Target, a halobacterial transcriptional regulator of the HxlR family: MAETPDSATETADSSSPGHDCLCPLGGVMDLLSRRYAMQLVCVVDAIGPARYGDIEATFEEVSSSTLSTRLEELVDAGILSREQYDEIPPRVEYELTETGEELGERLEPLLRWAEEIDETELATGQSKER

Starting nanobody (VHH): QVQLQESGGGLVQAGGSLRLSCVASGRISSNTLFVWFRQAPGKERKFVAAIYKGLKMYAESVKGRFTISRDNAKNTVHLQMNSLKPEDTAVYYCHSRGRGPPDGYWGKGTQVTVSS

Predicted complex (target, then binder):
Amino acid sequence: MAETPDSATETADSSSPGHDCLCPLGGVMDLLSRRYAMQLVCVVDAIGPARYGDIEATFEEVSSSTLSTRLEELVDAGILSREQYDEIPPRVEYELTETGEELGERLEPLLRWAEEIDETELATGQSKER
Amino acid sequence: QVQLQESGGGLVQAGGSLRLSCVASGRISSNTLFVWFRQAPGKERKFVAAIYKGLKMYAESVKGRFTISRDNAKNTVHLQMNSLKPEDTAVYYCHSRGRGPPDGYWGKGTQVTVSS
């Protein structure tokens, strides 16, 4: 069920509706499936505008290169905006764009539902699948 | 203005459990991030766990042992700490942040001591 296909985008013929999955997983869904991407959106939603260090403190165990790469990808996708201020040294802050705010609102109910599933099945260690 | 009060700390033997609570008073926005930090004597304050809406985040050192949760009806955040180790000994602080003051709000902390 929550499997993200890693299939590349296909060159679709308009007369072949079966070429693409009914649930297209390219674009924003591909980005959100990457490690820490959804978490970054939520954290920046909560504490933005935020400096890299503020975000990093919330994700203590994420390597700097992973965090930086995800932030750049989210900026490139238009989910975050990155702003540099003229200070010494220069200050860089991240904030949700309008699109990012919409995404965060839609992520919230999904994440709450997923948490409930995890607590019911994984936390008890008694899955109904045997 | 938000005031945070932690409770539930104490002395426990290794392998034991404790449940910390953080009660928030005052106006809490829907965009409030709650974070547990801990600070051992002579050490820097370190991230333990955070909850934002439906997202739960944990430091690697506590994954599988600690569970953060939020009781919206009581405006309370909990940290269930199982399989405690002496390394978990610290003052635990509740912290809240939102799109208000950049420093957020801090509780006074609650002491957790895990004896071997």

The site was a mostly helical, acidic surface with a few nonpolar residues set into it. The binder's CDR2 lay across target Q39, C42, V43, D45 and A46 and reached the helical glutamates E108, E115 and E119. CDR3 met target D45 and I47, while the framework touched target T58 and the loop residues E60 and E61. Residues are numbered sequentially along each chain, not by an antibody scheme.

All structures and binding outcomes described here were computed, and none was measured in an assay. Each round altered the template, meaning the best design up to that point, and was compared with it.

The first round, L33F in CDR1, was predicted to weaken binding. L33 had only grazed target A46 and I47, and with phenylalanine the binder could no longer be placed reliably. A rigid aromatic ring may have been too bulky for the space. The starting design remained the template.

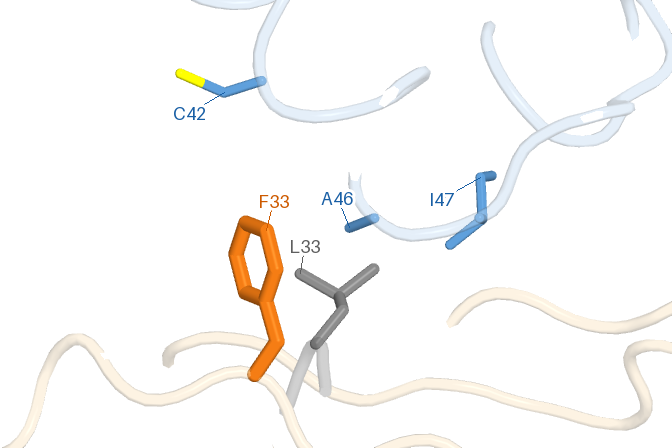
L33F near target C42, A46 and I47, with the old side chain in gray, the new one in orange and target residues in blue. Throughout, dashed lines are the polar contacts of just the one model drawn; some don't hold up in repeat predictions, and the text doesn't count them.

R97I, in CDR3, also weakened predicted binding. The arginine had packed against target I47, so a nonpolar replacement was chemically plausible, yet the variant's position on the target was uncertain. The short, branched isoleucine perhaps lacked the reach of arginine, and it removed a positive charge facing an acidic surface.

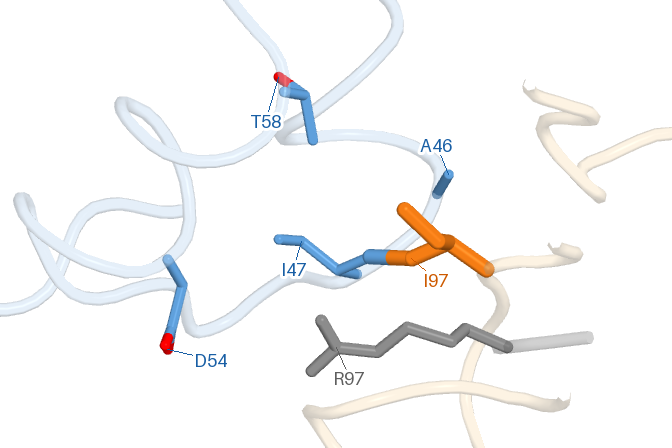
R97I with target A46, I47, D54 and T58.

With Y52M in CDR2, binding was again expected to weaken. Y52 had rested on target C42, D45 and A46 and formed a hydrogen bond with D45, whereas the methionine variant found no dependable binding mode. Methionine offers neither a flat ring nor a hydroxyl, so either loss could have been responsible.

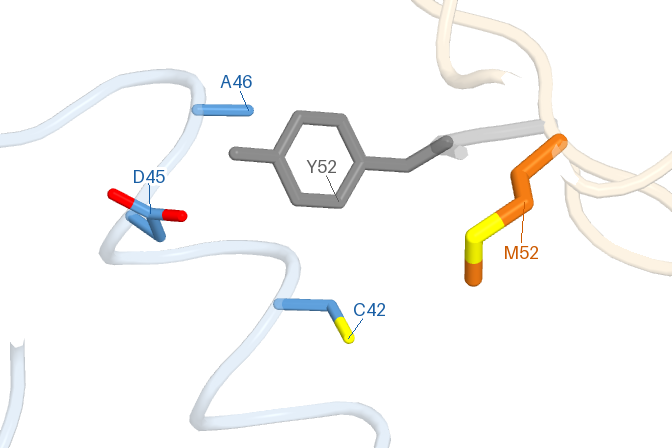
Y52M beside target C42, D45 and A46.

Next door, K53R was predicted to weaken binding. The lysine had formed a salt bridge with target D45 and packed against E108. Arginine preserved the charge but left the complex poorly defined, suggesting that its broad guanidinium group fitted less well between those acids than a compact amine.

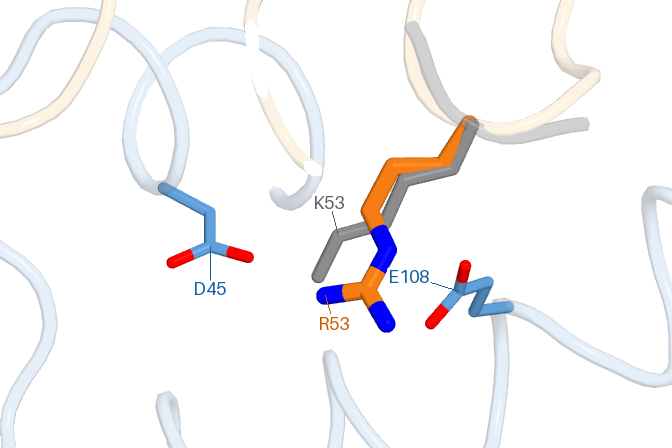
K53R, laid onto the earlier design's pose, with target D45 and E108.

The CDR2 substitution L55N lowered predicted binding strength. L55 had lain against target Q39 and C42, and no convincing arrangement emerged with asparagine. An amide is costly to bury without hydrogen-bond partners, and it probably made a poor replacement for leucine's nonpolar surface.

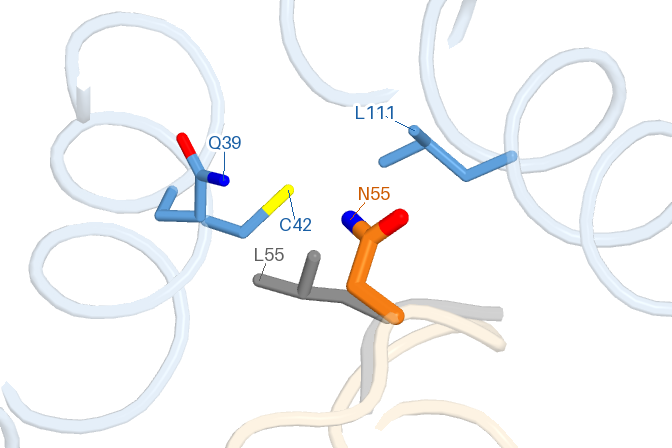
L55N, laid onto the earlier design's pose, with target Q39, C42 and L111.

Weaker binding was also computed for K56A. This CDR2 lysine had packed against target E115 and formed salt bridges with both E115 and E119. Alanine has neither the length nor the charge to do so, which may explain why the variant had no well-defined placement.

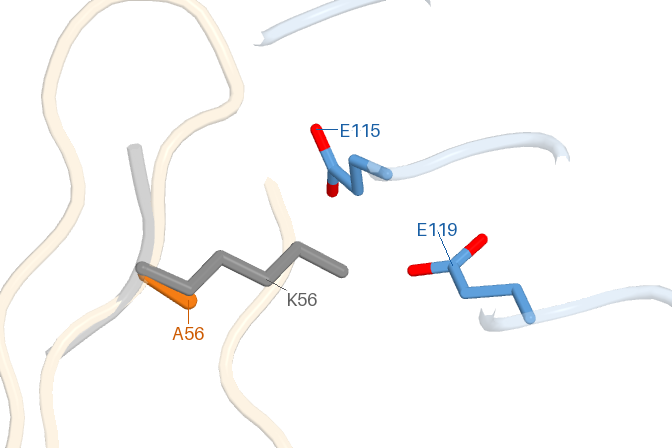
K56A, laid onto the earlier design's pose, with target E115 and E119.

At the same position, K56R was likewise predicted to weaken binding. Arginine could in principle have paired with the same glutamates, but the modelled complex was unreliable. Taken with the alanine result, this suggested that the shape of lysine mattered along with its charge.

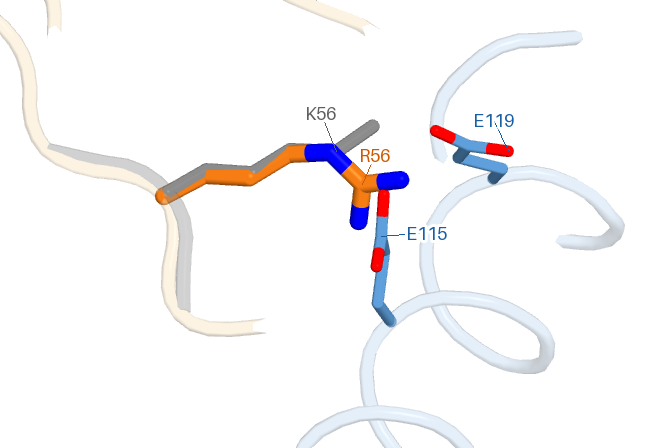
K56R, superimposed on the earlier design's pose, with target E115 and E119.

K53T was expected to weaken binding as well. The short, neutral threonine could not reproduce the lysine's salt bridge with target D45, and the binder's orientation became uncertain. Since arginine had also fared worse here, the position appeared to favor a side chain that was both slender and positive.

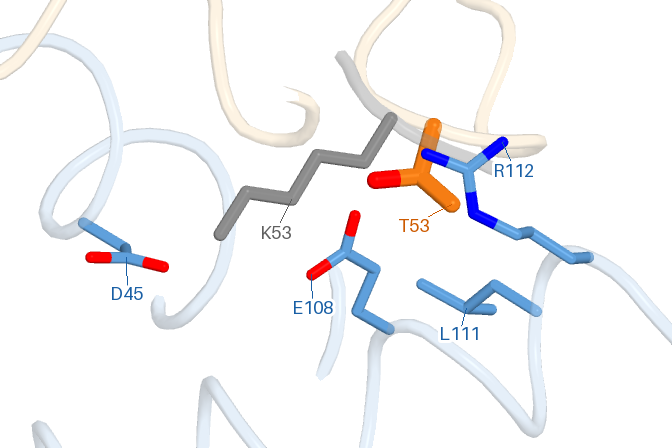
K53T with target D45, E108, L111 and R112.

For Y52F, the prediction was weaker binding. Phenylalanine retained the ring that had covered target C42, D45 and A46, but the variant could not be positioned with confidence. Both replacements of Y52 lacked the hydroxyl, pointing to its hydrogen bond with D45 as the likely common loss. The template was still the starting design.

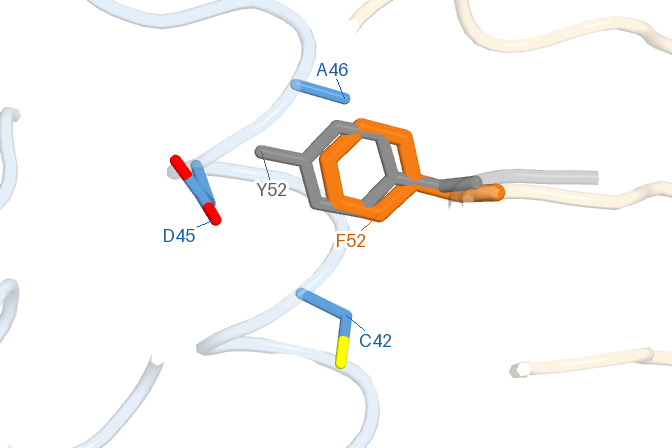
Y52F beside target C42, D45 and A46.

In CDR3, P101N was predicted to strengthen binding. Neither the proline nor the asparagine kept up any contact with the target, so direct contacts did not explain the gain. Removing proline's backbone constraint may have let the loop settle more favorably. P101N was carried forward into the template.

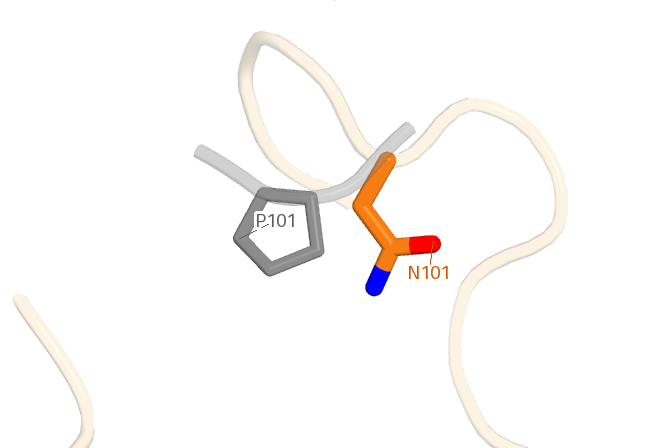
P101N, with no target residue close enough to be drawn.

R99L, also in CDR3, was predicted to weaken binding sharply. In the updated template, R99 formed salt bridges with target D45 and E95 and hydrogen bonds to the backbone of D45 and G48, while its own backbone bonded to that of A46. With leucine, no trustworthy complex was obtained. A hydrocarbon side chain can supply neither charge nor hydrogen bonds, so most of this network was presumably lost. R99 was kept.

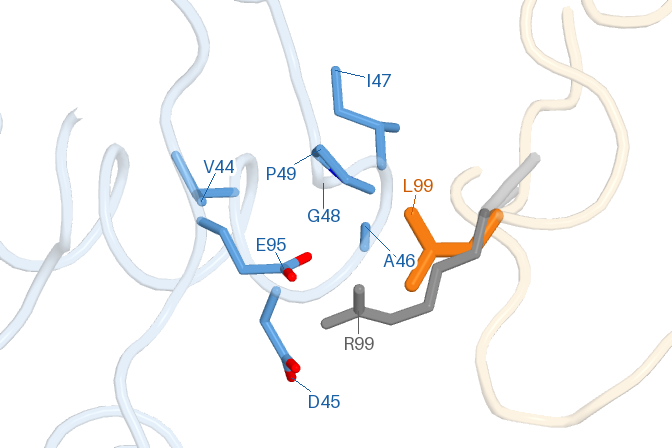
R99L, laid onto the earlier design's pose, with target V44, D45, A46, I47, G48, P49 and E95.

A large drop in predicted binding also followed M57N in CDR2. The methionine had packed against target Q39 and V43 in the template, while the asparagine variant had no clear place on the target. As at binder position 55, a short amide seemed ill suited to a spot occupied by a longer nonpolar side chain. The substitution was dropped.

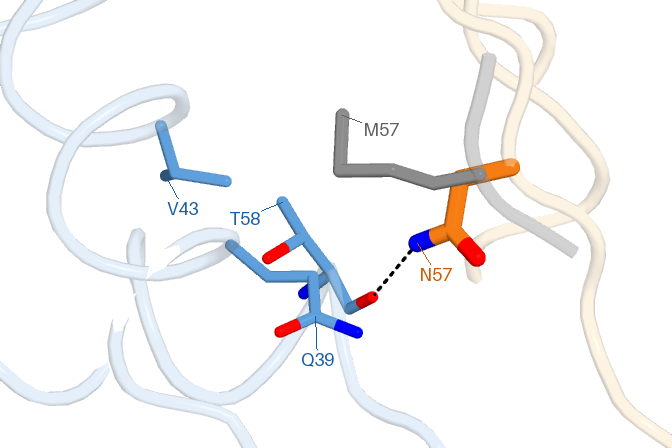
M57N with target Q39, V43 and T58.

G98L, in CDR3, left predicted binding essentially unchanged. The glycine had brushed target A46 and I47, and leucine only skimmed A46. The position apparently had room for a larger side chain but offered it little to pack against. The template kept its glycine.

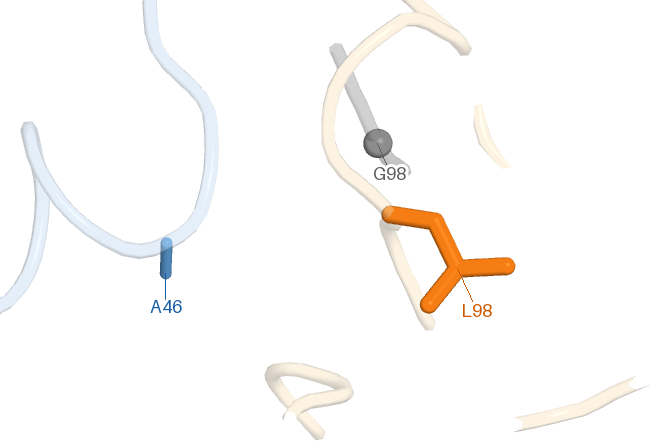
G98L near target A46.

G98S at the same position was predicted to strengthen binding. Serine also made only glancing contact with target A46, but neighboring binder R99 gained a hydrogen bond to the backbone of target V44, while binder K56 lost its salt bridge with target E119. Because leucine had brought no gain, simply replacing glycine was not enough, and the small polar serine may have adjusted the loop around R99. G98S joined P101N in the template.

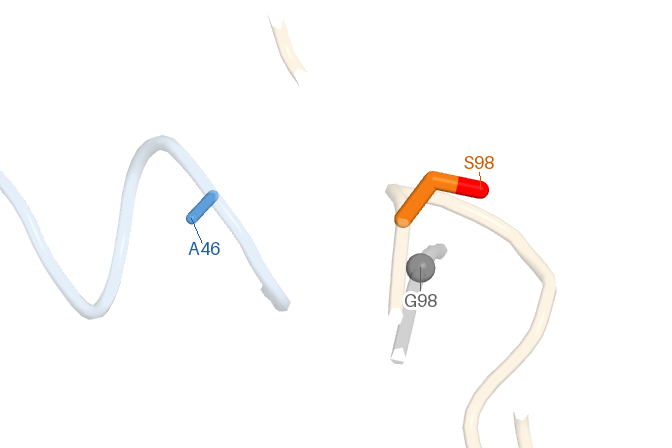
G98S near target A46.

With G54A in CDR2, binding was predicted to strengthen greatly. The glycine had been in faint contact with target L111 and E115, whereas alanine packed against L111 and R112 and made a backbone hydrogen bond with E108. Elsewhere, binder R97 gained a hydrogen bond to the backbone of target D54, and binder K53 lost a salt bridge with target E108. The methyl group probably filled a small gap against the helix and may also have steadied the loop. G54A was carried forward.

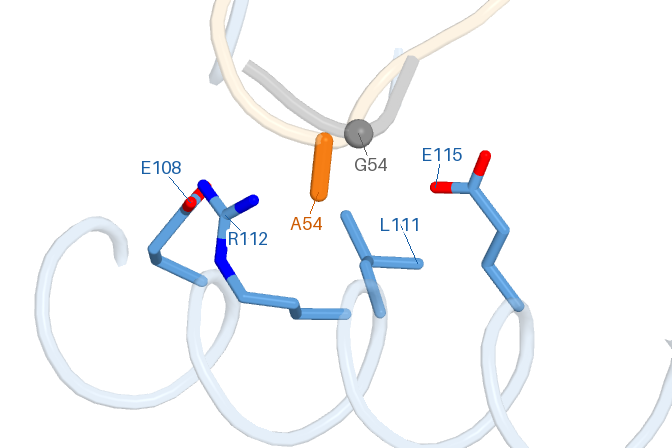
G54A with target E108, L111, R112 and E115.

The best design overall combined G54A/G98S/P101N. It was predicted to bind far more strongly than the starting nanobody, and its interface was modelled with confidence.

Final sequence: QVQLQESGGGLVQAGGSLRLSCVASGRISSNTLFVWFRQAPGKERKFVAAIYKALKMYAESVKGRFTISRDNAKNTVHLQMNSLKPEDTAVYYCHSRSRGNPDGYWGKGTQVTVSS

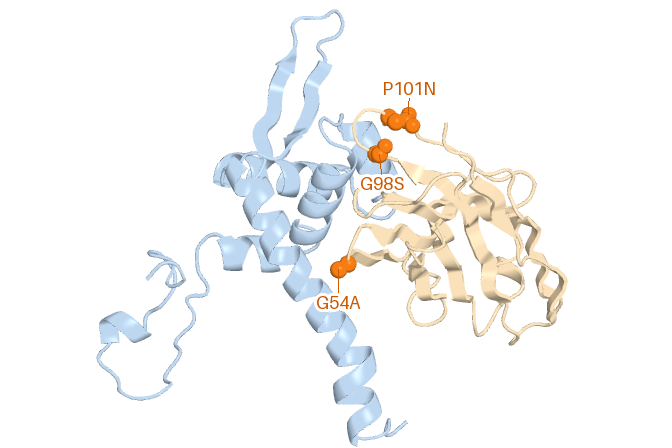
The whole final complex, with the target in pale blue, the binder in pale orange and the side chains that differ from the start as orange spheres.

The predictions favored a binder that met this target's acids with particular polar side chains and covered the surface between them with nonpolar ones. In CDR2, that meant Y52 hydrogen bonding to target D45, K53 paired with the same aspartate, and K56 paired with target E115. Binder L55 and M57 supplied the packing around target Q39, C42, T58 and F59, and A54 fitted against target L111 and R112. In CDR3, R99 engaged target E95 and the backbone of D45, A46 and G48, while R97 reached target I47 and D54. Serine at binder position 98 and asparagine at 101 were favored despite little or no direct contact. Framework F47 and E60 also lay in the interface but were never varied.

The computed results argued against removing the hydroxyl of Y52, putting asparagine at binder position 55 or 57, or enlarging L33 to phenylalanine. They also disfavored replacing either CDR3 arginine with a nonpolar residue, R99 above all, and exchanging K53 or K56 for a short neutral side chain or even for arginine. The predicted gains came from modest changes at loop positions that had made little or no contact, with the main contact residues left in place.